The target was the LCCL domain of mouse cysteine-rich secretory protein LCCL domain-containing 2.

Target sequence: MTQVVHCDTKMKDSCKGSTCNRYQCPAGCLSNKAKVFGSLFYESSSSICRAAIHYGVIDDRGGLVDVTRNGMVPFFVKSQKNGMESLSKYKPSSSF

Starting minibinder sequence: SAQEIREDIASLRKGIDALEEYLRSLRRSRRALAGDRESAAFLNVVREIRNARRQLRAYRRELRRLLAELRRQ

The predicted pose of the binder on its target:
Amino acid sequence: MTQVVHCDTKMKDSCKGSTCNRYQCPAGCLSNKAKVFGSLFYESSSSICRAAIHYGVIDDRGGLVDVTRNGMVPFFVKSQKNGMESLSKYKPSSSF
Amino acid sequence: SAQEIREDIASLRKGIDALEEYLRSLRRSRRALAGDRESAAFLNVVREIRNARRQLRAYRRELRRLLAELRRQ
């Protein structure tokens, strides 16, 4: 099932388990201000669509994003990637 | 830009170092819990080790990529 989301929709607010894996992201999320924590592995309070741009599975035109949950990871490292700067988070949290 | 790449490398090196320390701590915990390998605490530590190793491999691969990119600058 594909969920239509906004640029600021957080992973933790949009899916409650492993059965919600596909999202439709709108165009224009690169200029949105929602936070992204991590690189390659993203903290669950991160914007789904902006994390997807940072990772590289979509660009500012939006599109379909398939999410894999990676379980708990100990922390998240910031980087500049695909036109976006992410943030560090040094607390174990759910990831995607 | 080369400066952005250097900043990413620095952040990633710090993350790798911390992750290696975290992994060493998890392995000590696994040894301490090995007397009851079916306990929730033991199984949780095993899962956390698996996750930390996966993250470490991805970060080391990314570090190599960034170092190569920097040399092309």

All structures and effects on binding described here were predicted by a model, and none was measured in a laboratory.

## Round 1: S11I, G15V, R54Y

In binder helix 1, S11 grazed target V77 and K78, and G15 grazed F75 and V77. In helix 2, R54 hydrogen-bonded to the target's N70 backbone. Together, S11I, G15V and R54Y left the predicted hold looser than that of the starting design, which remained the current lead. The mutant could not be placed reliably, and no single mutation could be blamed.

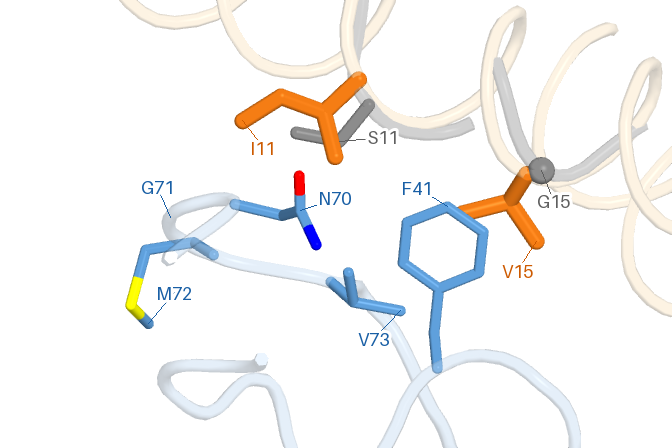
S11I and G15V with target F41 and N70 to V73, the old binder overlaid on the new pose (old side chains gray, new orange, target blue). Throughout, dashed lines are the polar contacts of just the one model drawn; the text goes by what most predictions agree on, which may be fewer bonds.

## Round 2: S11E

S11E alone replaced the small serine bordering target V77 and K78. This binder was predicted to slightly outbind the starting design and became the current lead. E11 packed against target K78, and binder Y59 gained contact with target L40. A longer, acidic side chain may suit the neighboring lysine, although no salt bridge appeared.

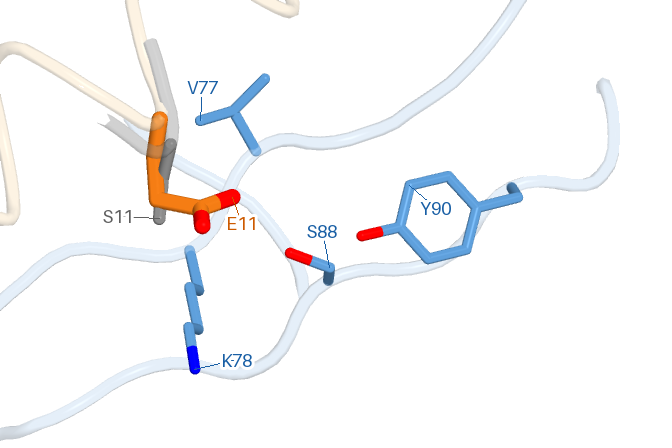
S11E with target V77, K78, S88 and Y90.

## Round 3: Q55N

Binder Q55, in helix 2, lay against target F41 and V73 and hydrogen-bonded to the F75 backbone. After Q55N, the binder showed a gain in predicted affinity, and the mutation was carried forward. N55 still touched F41 but bonded to target N70 instead. Binder E11 added contact with target V77 and a hydrogen bond to S88, while binder K14 reached target F75. The shorter amide may have let helix 1 settle against the target.

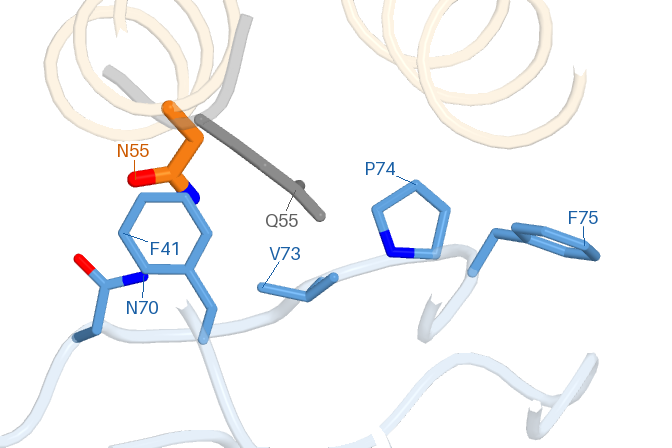
Q55N with target F41, N70, V73 and F75.

## Round 4: K14T, R54H, E62Y

Binder K14 rested on target F75, while in helix 2, R54 bonded to target N70 and E62 touched target L40. Under K14T, R54H and E62Y, computed affinity fell sharply, and the set was discarded. Three long, charged side chains were replaced at once, and no dependable pose showed which mattered.

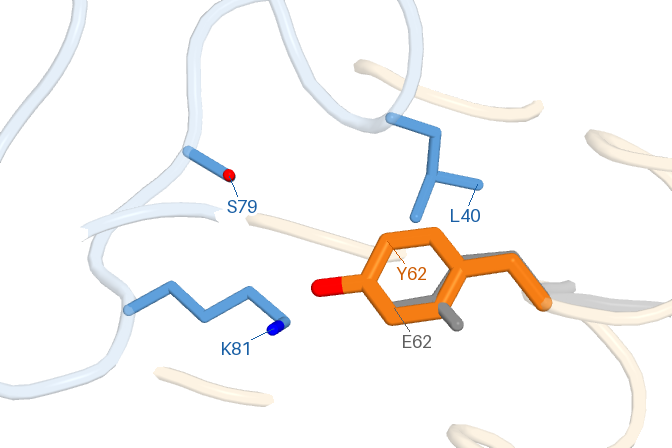
E62Y with target L40, S79 and K81.

## Round 5: D8E, K14R, Y22D

Along helix 1, D8 touched target S79 and bonded to the Q80 backbone, while K14 and Y22 met target F75 and P74, respectively. D8E, K14R and Y22D left the modelled hold far looser than the current lead's and were dropped. The pose was uncertain. Exchanging an aromatic ring for a charge beside proline was the most drastic change, but its effect was not isolated.

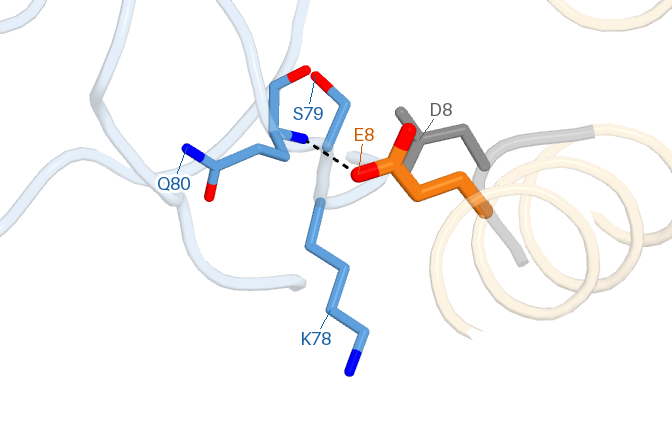
D8E with target K78, S79 and Q80.

## Round 6: E11S

E11S restored serine where the binder's glutamate contacted target V77 and K78 and bonded to S88. This binder roughly matched the current lead in predicted affinity, and E11 stayed. S11 hydrogen-bonded to the target's K78 backbone, and binder Y22 and N51 picked up target M72 and G71, respectively. These contacts may have compensated for the lost glutamate.

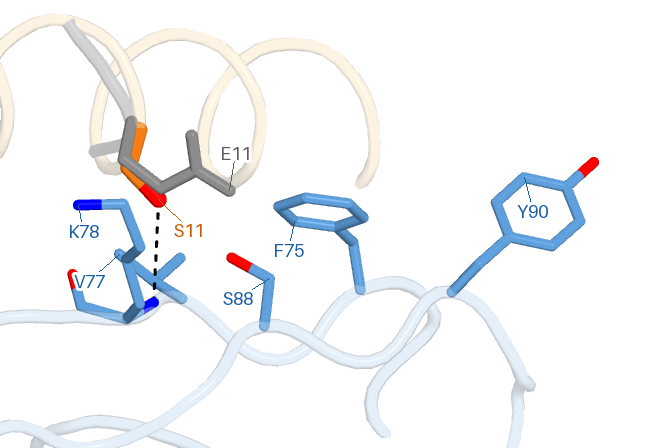
E11S with target V77, K78 and S88.

## Round 7: E4N, D8G, E48L

In helix 1, E4 touched target Q80 and D8 engaged S79 and Q80. E48, in helix 2, only brushed target M72. After E4N, D8G and E48L, the binder showed a large loss in predicted affinity and was set aside. No reliable pose emerged. Glycine may have cost both the Q80 hydrogen bond and helix stability, although the other mutations could have contributed.

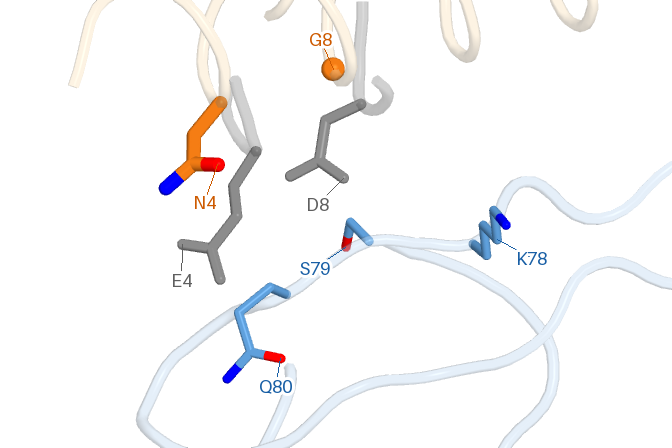
D8G and E4N with target K78, S79 and Q80.

## Round 8: A58F

The methyl group of binder A58, in helix 2, sat against target F41. Under A58F, predicted affinity dropped steeply, so alanine was retained. The model found no convincing placement for the mutant, possibly because a rigid, bulky ring could not fit against F41.

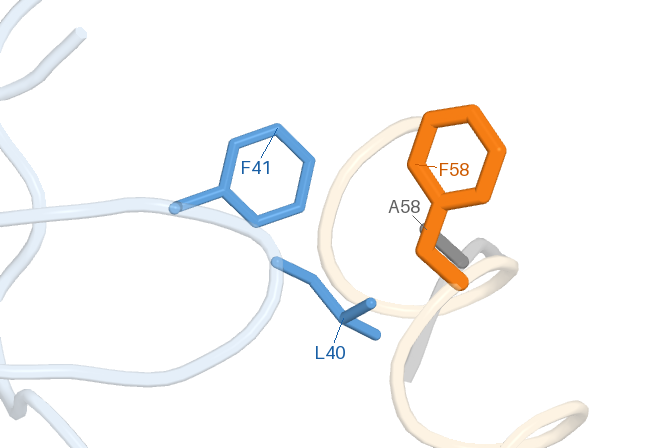
A58F with target L40 and F41.

## Round 9: E4R, L19N, N55Q

Binder E4 touched target Q80, L19 in helix 1 lay on target P74, and N55 engaged target F41 and N70. E4R, L19N and N55Q left the predicted hold about as it was and were not adopted. R4 hydrogen-bonded to Q80, N19 stayed on P74, and Q55 regained its original contacts. Binder E11 and K14 lost target V77 and F75, respectively. Because glutamine had been less favorable at position 55 earlier, the other mutations may have offset its return.

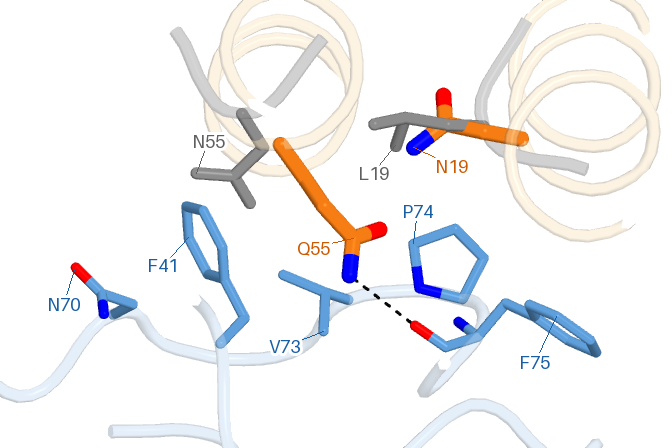
N55Q and L19N with target F41, N70, P74 and F75.

## Round 10: R54Q

R54Q shortened and neutralized the binder side chain that hydrogen-bonded to target N70. The mutant was predicted to bind about as well as the current lead, which kept R54. Q54 made no lasting target contact, while binder Y22 gained target M72. The arginine's bond therefore appeared dispensable.

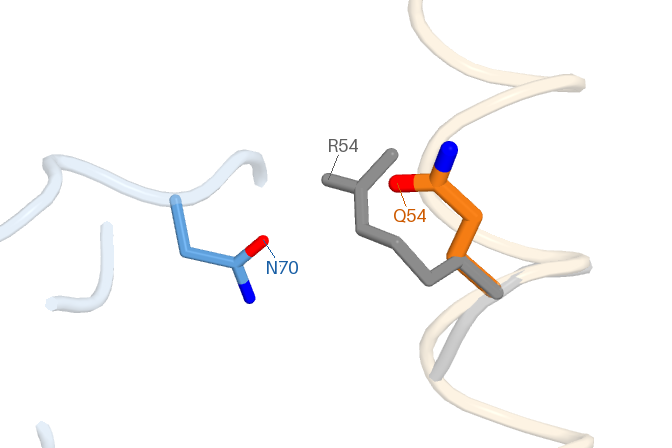
R54Q with target N70.

## Round 11: K14L

Binder K14 lay against the ring of target F75. After K14L, the binder showed a loss in computed affinity, and lysine was kept. L14 still touched F75, but binder A18 no longer did, and binder N55 lost its bond to target N70, although other contacts formed. Lysine's flexible chain may fit this ring better than a branched one.

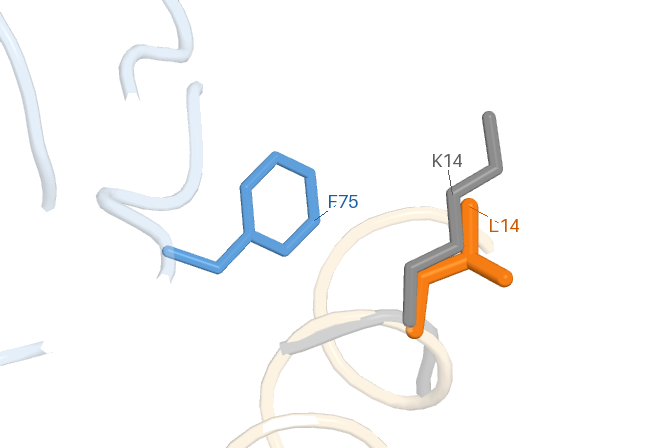
K14L with target F75.

## Round 12: A58M

A58M lengthened the binder side chain facing target F41. Predicted affinity held roughly steady, and the current lead was unchanged. M58 packed against F41, binder Y59 gained a bond to the target's F75 backbone, and binder N55 lost its bond to N70. Methionine can probably bend into a space that phenylalanine cannot, though its extra bulk brought no evident benefit.

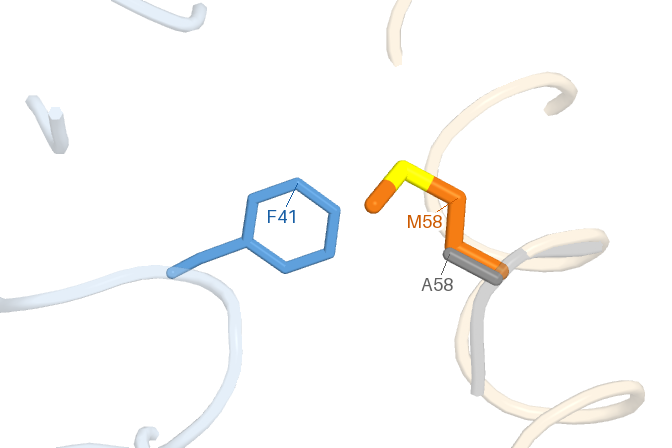
A58M with target F41.

## Round 13: L19I

Binder L19 rested on target P74. L19I left the modelled hold looser than the current lead's and was rejected. I19 still met P74, but binder R54 and Y59 lost target N70 and L40, respectively, despite gains elsewhere. Branching nearer the backbone may have shifted how the helices sat.

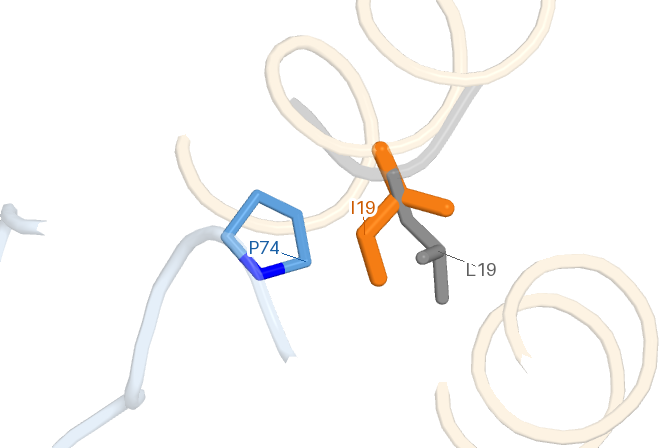
L19I with target P74.

## Round 14: D8H, E11Q, Y59I

Binder D8 and E11 lined the target loop from V77 to Q80, and Y59, in helix 2, spanned target L40, F41 and V77. The binder with D8H, E11Q and Y59I was predicted to fall far short of the current lead and was dropped. Its placement was unreliable. Losing the broad tyrosine ring, the two acidic groups, or both may have been responsible.

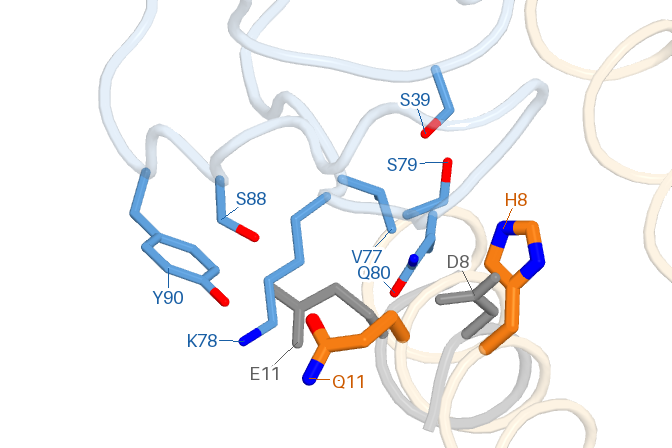
E11Q and D8H with target V77 to Q80 and S88.

## Round 15: G15W

Binder G15 made only glancing contact with target F75 and V77. After G15W, the binder showed a large loss in expected affinity, and glycine stayed. There was no trustworthy pose, but helix 1 probably passes too close to the target here to admit tryptophan. Such crowding would also be consistent with the round containing G15V.

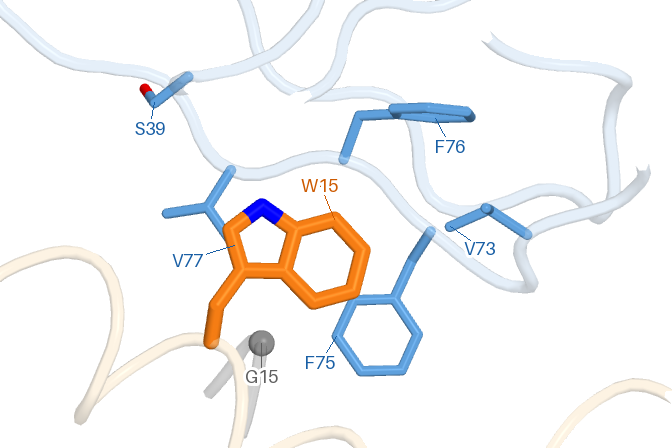
G15W with target F75, F76 and V77.

## Round 16: K14I, N55T, Y59T

Binder K14 touched target F75, N55 engaged target F41 and N70, and Y59 covered target L40, F41 and V77. Under K14I, N55T and Y59T, predicted affinity fell far below that of the current lead, which was retained. The binding mode was unresolved. Three beta-branched residues may have weakened the helices while removing aromatic packing.

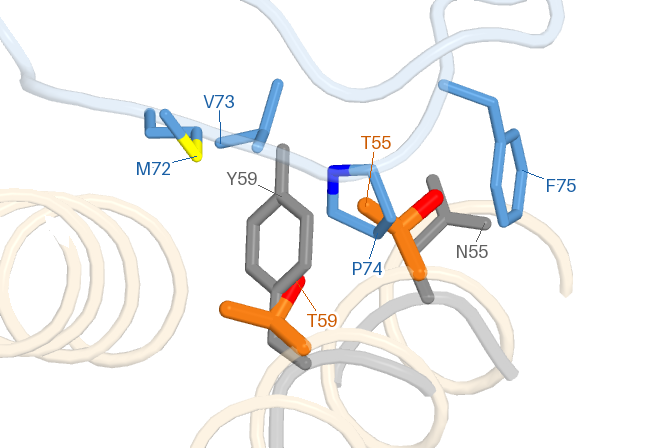
Y59T and N55T with target M72 to F75, the old binder overlaid on the new pose.

## Round 17: D8E, E38S, A52S

Binder D8 touched target S79 and bonded to the Q80 backbone, whereas E38, in a loop, and A52, in helix 2, had no stable target contact. D8E, E38S and A52S left the predicted hold tighter, and this design became the current lead. E8 preserved the aspartate's contacts, S38 stayed off the interface, and S52 brushed target M72. Binder A18 moved from target F75 to P74, Y22 gained target M72, and Y59 bonded to the target's F75 backbone, while N55 lost its bond to target N70. A small repositioning may explain the gain, but no single mutation could be credited.

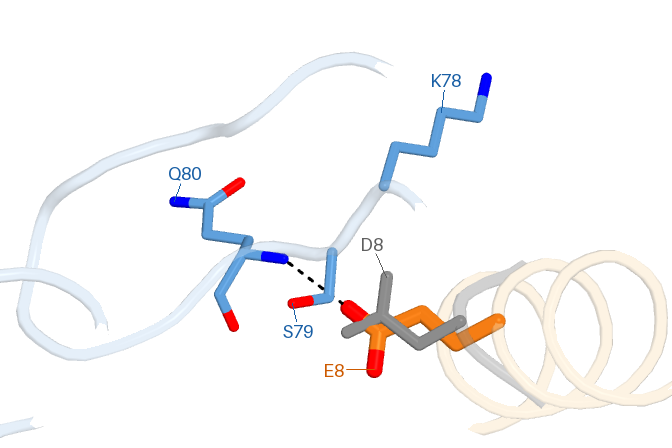
D8E with target K78, S79 and Q80.

## Final design and target preferences

The best design came from round 17 and carried D8E, S11E, E38S, A52S and Q55N. It was predicted to bind far better than the starting design, with moderate confidence in the modelled interface.

Final sequence: SAQEIREEIAELRKGIDALEEYLRSLRRSRRALAGDRSSAAFLNVVREIRNSRRNLRAYRRELRRLLAELRRQ

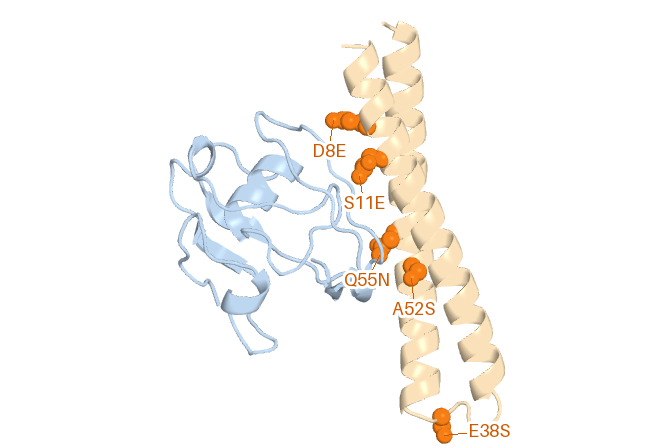
The final complex, with the target pale blue, the binder pale orange and side chains that differ from the start as orange spheres.

The predictions favored two helices covering the target's nonpolar F41, P74, F75 and V77. In binder helix 2, asparagine at 55, alanine or flexible methionine at 58, and tyrosine at 59 surrounded F41. Q55N gave the clearest isolated gain, although its bond to target N70 was not essential. In helix 1, lysine at 14 suited F75 better than leucine, and leucine at 19 suited P74 better than isoleucine. Binder Y22 and Y59 appeared worth preserving, but were replaced only alongside other mutations.

Polar binder residues lined the target loop from K78 to Q80, with an acidic side chain at 8 bonding to its backbone and either glutamate or serine serving at 11. Binder R54 could give way to glutamine. The clearest changes to avoid were large aromatic rings at binder positions 15 and 58, each of which alone sharply lowered predicted affinity.